# Side-chain replacements in a minibinder against peptidyl-tRNA hydrolase

An asparagine in a surface loop, just ahead of two closely spaced prolines, marks this site on peptidyl-tRNA hydrolase from Tremellomycetes. The binder is a helical protein of 90 residues. All structures and outcomes here are model predictions, and experiments might show something different.

Target sequence: MSSSNTNSDAGTTVVEPEAGREPPRSTGLVMQIIIRRDLLTVHKWPIGPLLAQSAHASTAVLHKYRDHPDVRRYLEGEDGRGWEGMRKVVLEVPDETSLRSIVRKIDEMNNPIPYHLWIEQPENIPTALALIPNKRPKKLKKILDEHCKLFN

Starting binder: GVDLSKLDPNKGAYRLPPYVQLLRDAFRASGSPAAAVATLEALGGPSVEEMLAYVEEQMKESAEVEEEDDEEESRKANLLYQKQQLERYV

Folding the sequences together gives this model.
Amino acid sequence: MSSSNTNSDAGTTVVEPEAGREPPRSTGLVMQIIIRRDLLTVHKWPIGPLLAQSAHASTAVLHKYRDHPDVRRYLEGEDGRGWEGMRKVVLEVPDETSLRSIVRKIDEMNNPIPYHLWIEQPENIPTALALIPNKRPKKLKKILDEHCKLFN
Amino acid sequence: GVDLSKLDPNKGAYRLPPYVQLLRDAFRASGSPAAAVATLEALGGPSVEEMLAYVEEQMKESAEVEEEDDEEESRKANLLYQKQQLERYV
């Protein structure tokens, strides 16, 4: 009877992960990246350069804080493969003033989350803010929910 | 003990993360831990020893917390990082 045949693996050549493997444990760590909307709408940046800003900020903050325990757990985890479960959220603010306001509010936290504000050359303007991986502590969540929205 | 009141995060001028960042920036500019410390001192900042004593006291307090939530986990990770960074300037 064909109804009992669940042999999709034999017919599809899709190799399931190694025997005994469980899904990677969620660390609960997420990086937030905040981008300026006006780079797109006012300065008319193409999508490619705009996406590059997110990558710049993310790469810089992970390198700068590579010795931070949360960065190590995010990238390495217990088996060196933590990055396979990495998660990021891209948010937006309207302009440079709004972006710098987020920086100021993070700096005012009792326990600030480390971050990097990417300054693009040659224009010498801030374009993106990346926080190290974190579990979105209540104070940070409040700051981000109040001032940012998902980049759509 | 050491008087740590000037490192209170609510007292503005002595908030620890900006001083750790200033040390790192000054070191990047000069290539010298001693020059970075001198820069911090010239700007009226706390000594590295004062900052280390503050962090170590905070770590002792943090170690006594029996239930850890995400806020406390983040705080412990940040404190460990700050200690590691400051130790480079001793």

The binder's fourth helix makes most of the initial contacts, including hydrogen bonds to that asparagine, Asn111. Its first helix reaches target Lys64, Tyr65 and the stretch from Asp107 to Met109. Each mutant is compared with its parent, the best design so far.

## D70E/Y81W

The mutant D70E/Y81W ranks far worse than the starting design, which remains the parent. On helix 4, binder Asp70 rests against target Lys135, and binder Tyr81 lies across target Tyr65, Asp67 and His68. Glutamate lengthens the first side chain and tryptophan enlarges the second, perhaps spoiling the fit, but the mutant cannot be placed reliably on the target.

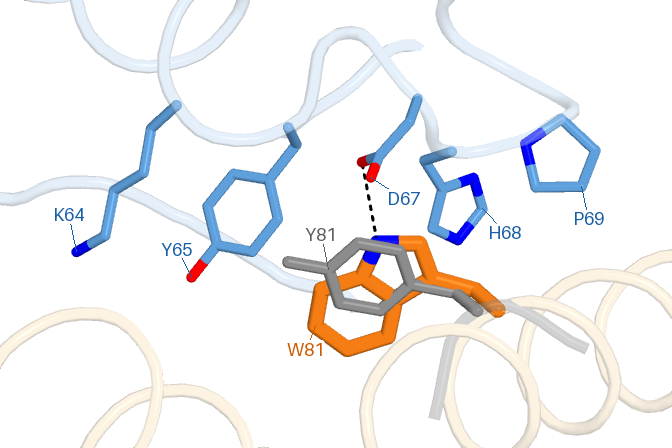
Y81W beside target Tyr65, Asp67 and His68, with the old side chain gray, the new one orange and target residues blue. Throughout, dashed lines are the polar contacts of just the one model drawn; the description keeps to bonds found in a majority of the models.

## N10D/R24F/N78Y

N10D/R24F/N78Y is predicted to impair binding severely and is dropped. Binder Asn10 only grazes target Asn110, but Arg24 hydrogen-bonds to the backbone of target Lys64, and Asn78 to target His68, Asn111 and the Pro112 backbone. Aromatic rings probably cannot reproduce these bonds, and no dependable complex emerges.

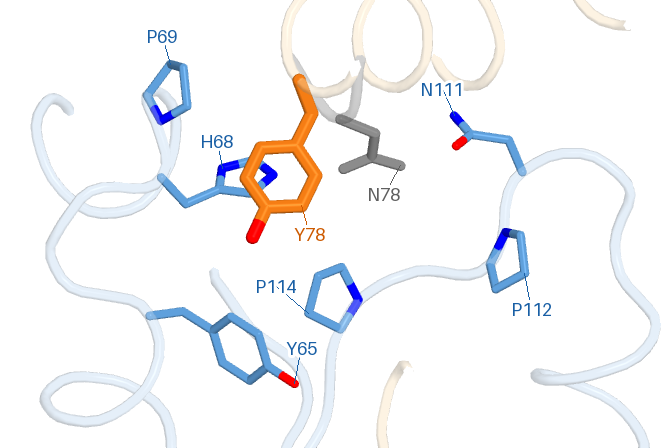
N78Y among target His68, Asn111 and Pro112.

## N10S/R15Y/Y81W

With N10S/R15Y/Y81W, the design ranks worse, so the parent stays. Binder Arg15 donates hydrogen bonds to the backbone of target Asp107 and Met109, a bridge that tyrosine's single hydroxyl would struggle to make. Position 81 again carries the larger ring. The mutant's placement is uncertain, leaving its new contacts unknown.

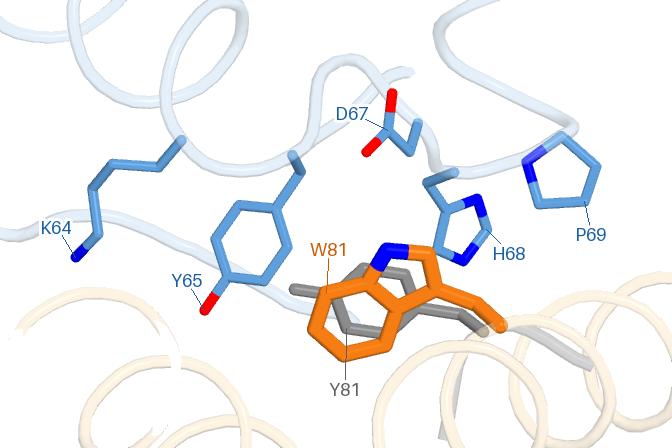
Y81W near target Tyr65, His68 and Pro69.

## R15Y/Y81W

The pair R15Y/Y81W is predicted to be strongly deleterious and is discarded. The same backbone bridge and aromatic contact are at stake, again without a reliable bound structure. Only N10S separates this mutant from the previous one, and the contacts do not explain the milder loss there.

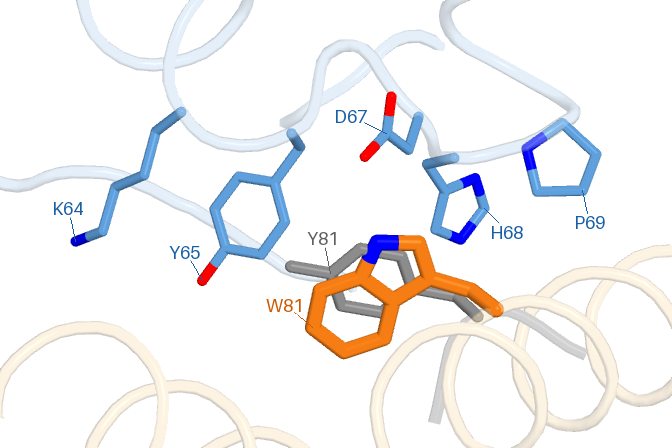
Y81W with target Lys64, Tyr65 and Asp67.

## R24A/N78E

R24A/N78E ranks far worse, leaving the parent in place. Alanine cannot make binder Arg24's hydrogen bond to target Lys64. Glutamate, unlike Asn78, has no side-chain donor to offer the backbone of target Pro112. Either loss could explain why no clear binding mode appears.

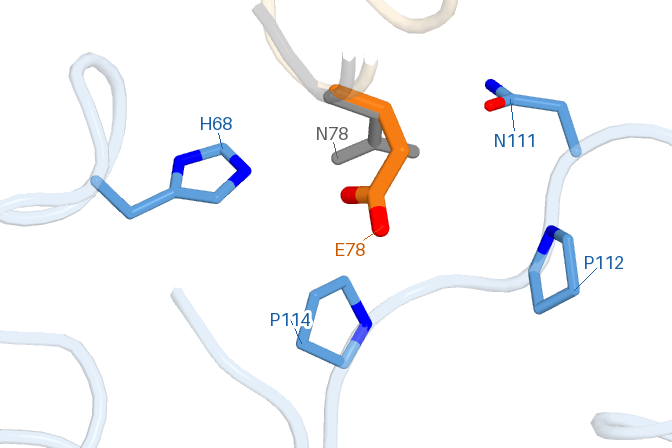
N78E, overlaid on the parent's pose, near target His68, Asn111 and Pro112.

## A77K/L80K

Introducing two lysines, A77K/L80K, is predicted to impair binding greatly, and neither is kept. Binder Ala77 and Leu80 both lean on the nonpolar ring of target Pro69. Long, charged side chains plausibly suit this patch poorly, although the modelled complex is too uncertain to show how.

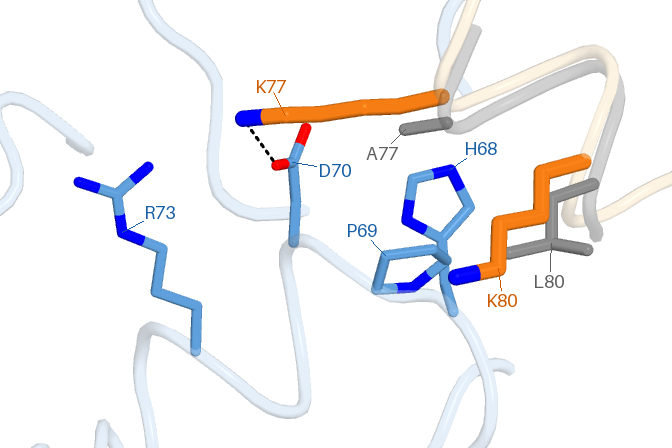
A77K and L80K around target Pro69, Asp70 and Arg73.

## E71Q/A77T/N78F

The triple replacement E71Q/A77T/N78F ranks far worse and is set aside. Binder Glu71, which contacts target Pro137 and the Lys138 backbone, loses its charge. Threonine adds a branch beside target Pro69, and phenylalanine can make none of binder Asn78's hydrogen bonds. No trustworthy arrangement results, and the three effects cannot be separated.

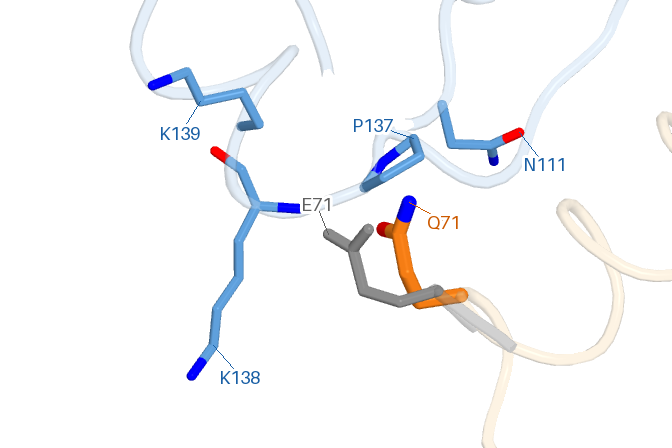
E71Q, superimposed on the parent's pose, beside target Pro137 and Lys138.

## A77N/Q84M

A77N/Q84M is predicted to improve binding and becomes the parent. Binder Asn77 retains alanine's contact with target Pro69 and adds a hydrogen bond to target Asp70, a natural partner for its amide. Farther along helix 4, Met84 settles against target Asp67, which glutamine only brushed. Elsewhere, binder Glu73 gains a salt bridge to target Arg73, while binder Arg15 loses contacts with target Glu108 and Met109. Either replacement, or both, may supply the gain.

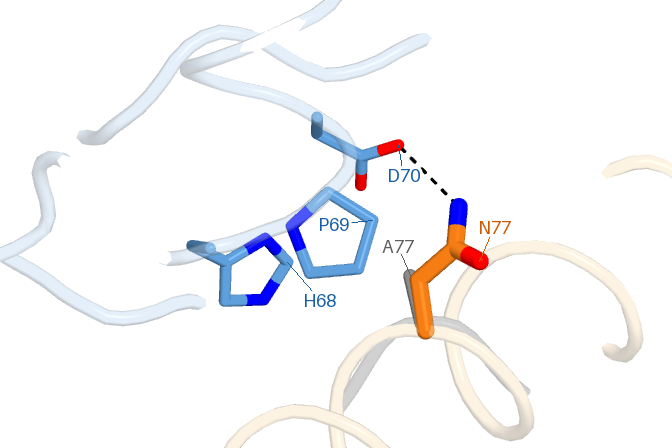
A77N next to target His68, Pro69 and Asp70.

## E71N/R88H

Against this parent, E71N/R88H ranks worse and is not retained. Binder Asn71 still touches target Pro137 but loses the hydrogen bond to the Lys138 backbone. His88, shorter than arginine and mostly uncharged, gives up the salt bridge to target Asp67. A new salt bridge between binder Asp70 and target Lys135 apparently fails to compensate.

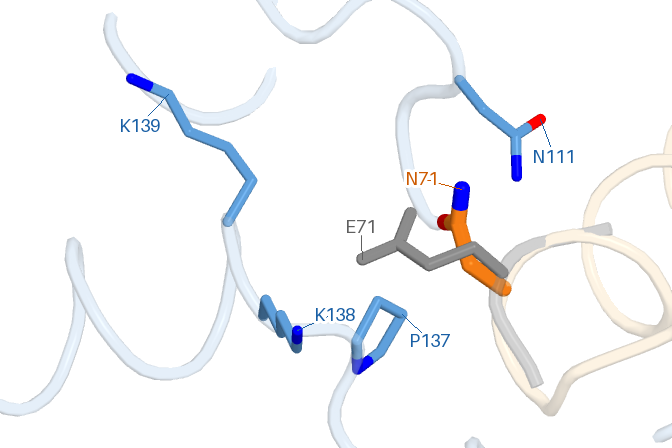
E71N alongside target Pro137 and Lys138.

## N77K/R88Y

N77K/R88Y is predicted to be highly deleterious, so the parent stands. The replacements remove the amide bonded to target Asp70 and the positive charge paired with target Asp67. Lysine might seem a good partner for target Asp70, yet neither mutant carrying Lys77 finds a well-defined position on the target.

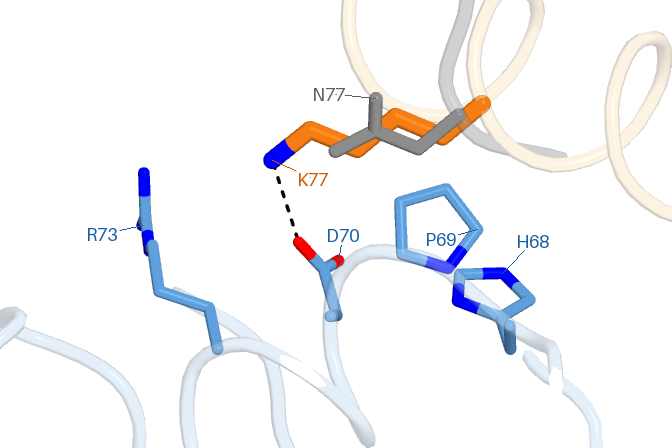
N77K near target Pro69, Asp70 and Arg73.

## N10D/K11R/P17W

The mutant N10D/K11R/P17W ranks better, and all three replacements are carried forward. Binder loop positions 10 and 11 make no persistent target contact before or after. In helix 1, Pro17 also makes none, whereas Trp17 lies against target Pro112 and Pro114 and hydrogen-bonds to the Pro112 backbone. An indole's broad face suits proline rings, making this the likeliest source of the gain, though it is not tested alone. Binder Tyr14 meanwhile loses contact with target Asn110.

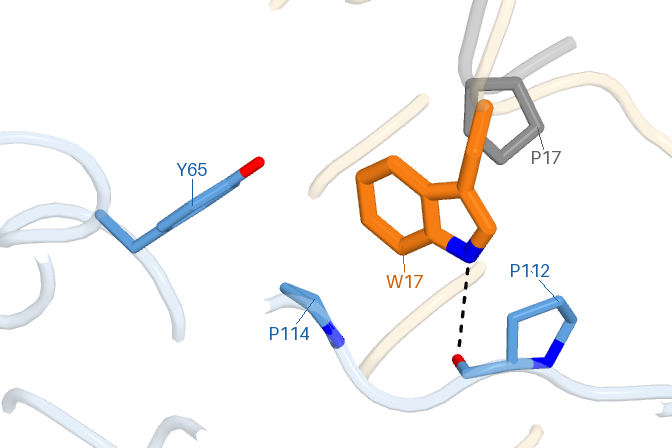
P17W with target Tyr65, Pro112 and Pro114.

## D70K/R75A

D70K/R75A is predicted to impair binding sharply and is rejected. In the parent, binder Asp70 adjoins target Lys135, and binder Arg75 rests on target Asn111. Lysine may introduce charge repulsion while alanine removes packing surface, but there is no reliable complex to confirm either idea.

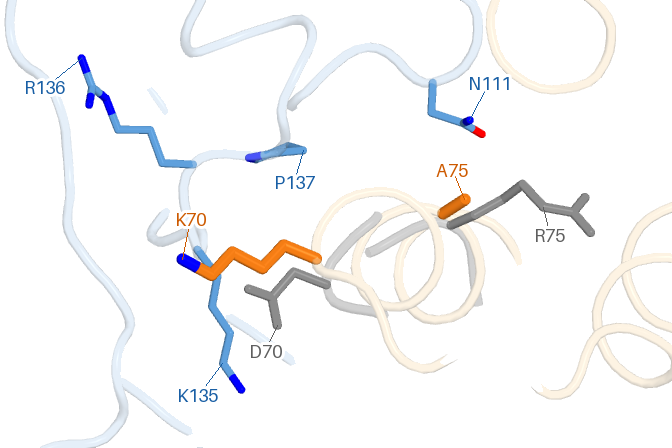
D70K and R75A near target Asn111, Lys135 and Arg136.

## E73N/Y81N/R88I

The combination E73N/Y81N/R88I ranks far worse and goes no further. Asparagine can replace neither binder Glu73's salt bridges to target Arg73 and Lys135 nor Tyr81's broad contact with target Tyr65, Asp67 and His68. Binder Arg88 has no lasting contact in this parent, so the first two replacements seem likelier causes. The mutant's binding geometry is unresolved.

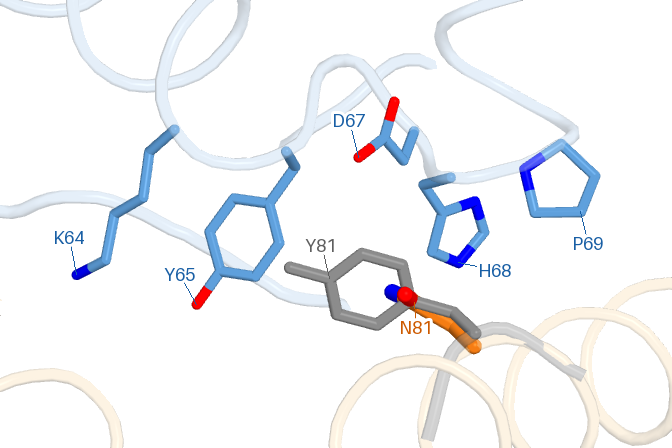
Y81N, overlaid on the parent's pose, by target Tyr65, Asp67 and His68.

## E71Q/L80Y

E71Q/L80Y is predicted to be severely deleterious, and the parent is unchanged. Glutamine neutralizes binder Glu71, possibly weakening its hydrogen bond to the backbone of target Lys138. Tyrosine adds bulk where binder Leu80 just skims target Pro69. With no convincing placement for the mutant, the cause remains open.

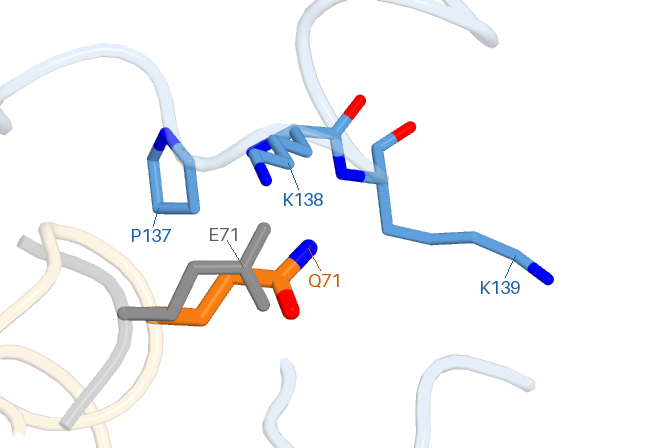
E71Q, mapped onto the parent's pose, with target Pro137, Lys138 and Lys139.

## N77A/N78D

Replacing two adjacent asparagines, N77A/N78D, gives a mutant that ranks far worse and is discarded. Alanine forfeits the hydrogen bond to target Asp70, although the starting design accommodates Ala77. Suspicion therefore falls more on Asp78, which keeps asparagine's shape but trades its donor group for a negative charge near the backbone carbonyl of target Pro112. The new contacts cannot be assigned with confidence.

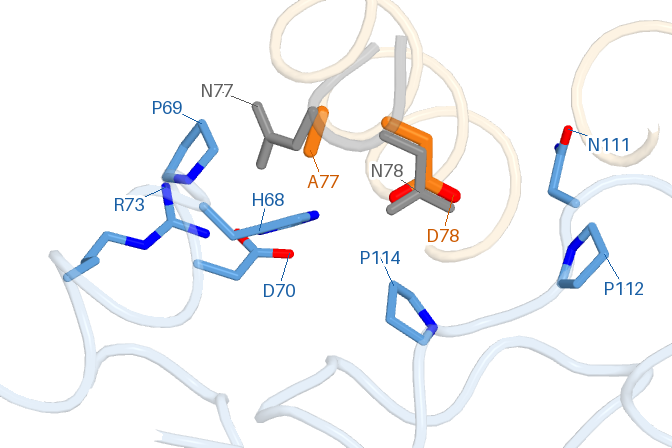
N77A and N78D among target His68, Asp70, Asn111 and Pro112.

## R15E/E71L

R15E/E71L is predicted to impair binding greatly and is not adopted. Glu15 loses arginine's contacts with target Asp107 and Glu108. Leu71 leaves target Pro137 and Lys138 and only grazes Asn111. Binder Trp17 also loses its hold on target Pro112. Binder Tyr14 now touches that proline, and binder Arg11 bonds to the backbone of target Met109, but these gains appear insufficient.

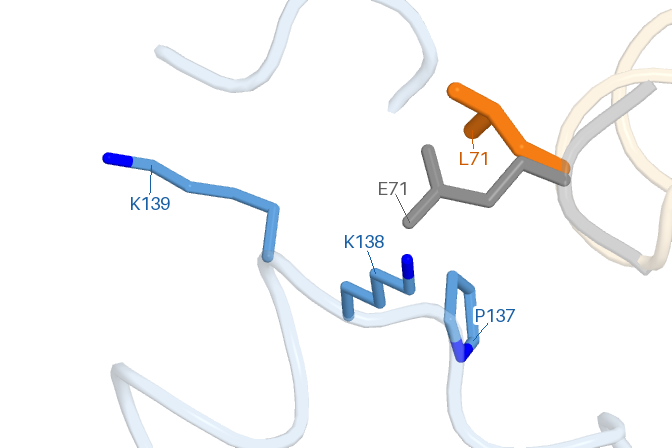
E71L with target Pro137, Lys138 and Lys139.

## Y14S/R15E

Y14S/R15E ranks far better, and both replacements are kept. Where binder Tyr14 has no stable contact, the small Ser14 hydrogen-bonds to the backbone of target Asn110 and nestles against Pro112. Glu15 again lacks a steady contact, but binder Arg11 now bonds to the backbone of target Asp107, Glu108 and Met109. Carbonyls exposed at the end of a helix suit arginine's positive charge and multiple donors. The gain comes despite the loss of binder Trp17's hydrogen bond and of Glu71's packing against target Pro137.

Arg11 engages in both R15E mutants, suggesting that it takes over the site Arg15 vacates. Their opposite outcomes show how much the accompanying replacement matters, and R15E alone remains untested.

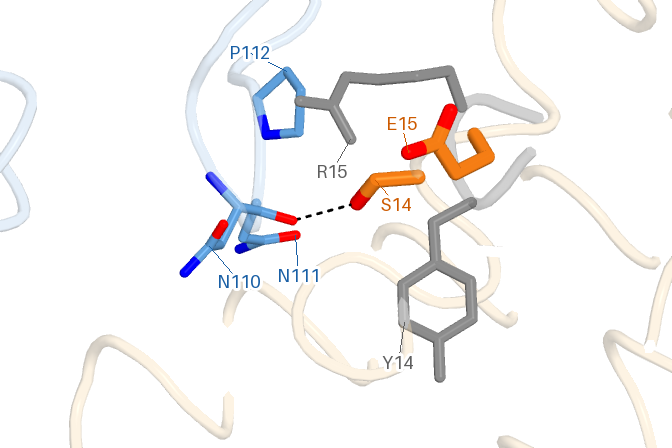
Y14S and R15E, with the old binder overlaid on the new pose, near target Asn110, Asn111 and Pro112.

## The resulting design and what the target wants

The best design overall carries N10D/K11R/Y14S/R15E/P17W/A77N/Q84M. It ranks far better than the start, and its interface is predicted with confidence.

Final binder: GVDLSKLDPDRGASELWPYVQLLRDAFRASGSPAAAVATLEALGGPSVEEMLAYVEEQMKESAEVEEEDDEEESRKNNLLYQKMQLERYV

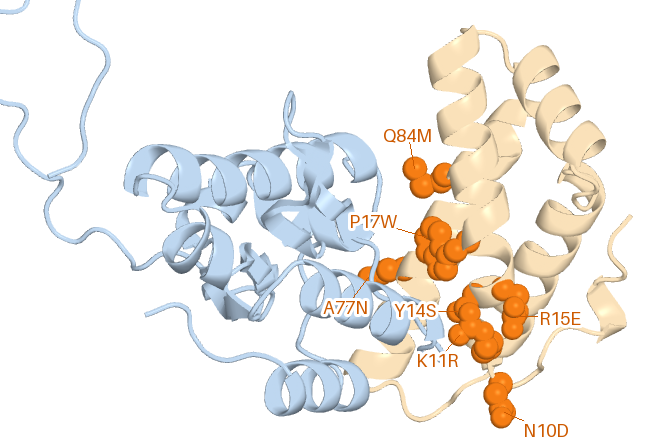
The final complex, with the target pale blue, the binder pale orange and side chains that differ from the start as orange spheres.

On helix 4, the predictions favor compact amides at the center: Asn78 for target His68, Asn111 and Pro112, and Asn77 for target Pro69 and Asp70. Binder Ser74 and Arg75 also engage target Asn111, while Leu80, Tyr81 and Met84 supply nonpolar and aromatic surface over the target's Tyr65 to Pro69 stretch. Acidic side chains at binder positions 70 and 73 complement target Lys135.

In and just before helix 1, the favored set is an arginine at 11 for the target's backbone carbonyls, a small hydroxyl side chain at 14, and a broad aromatic ring at 17 for the two prolines. Binder Arg24 contacts target Tyr65, despite the like charge of nearby Lys64.

The predictions disfavor replacing binder Arg24, Glu71, Asn78 or Tyr81, and placing lysine at 70, 77 or 80. Because every mutant combines replacements, these preferences are inferred from combinations rather than established for single residues.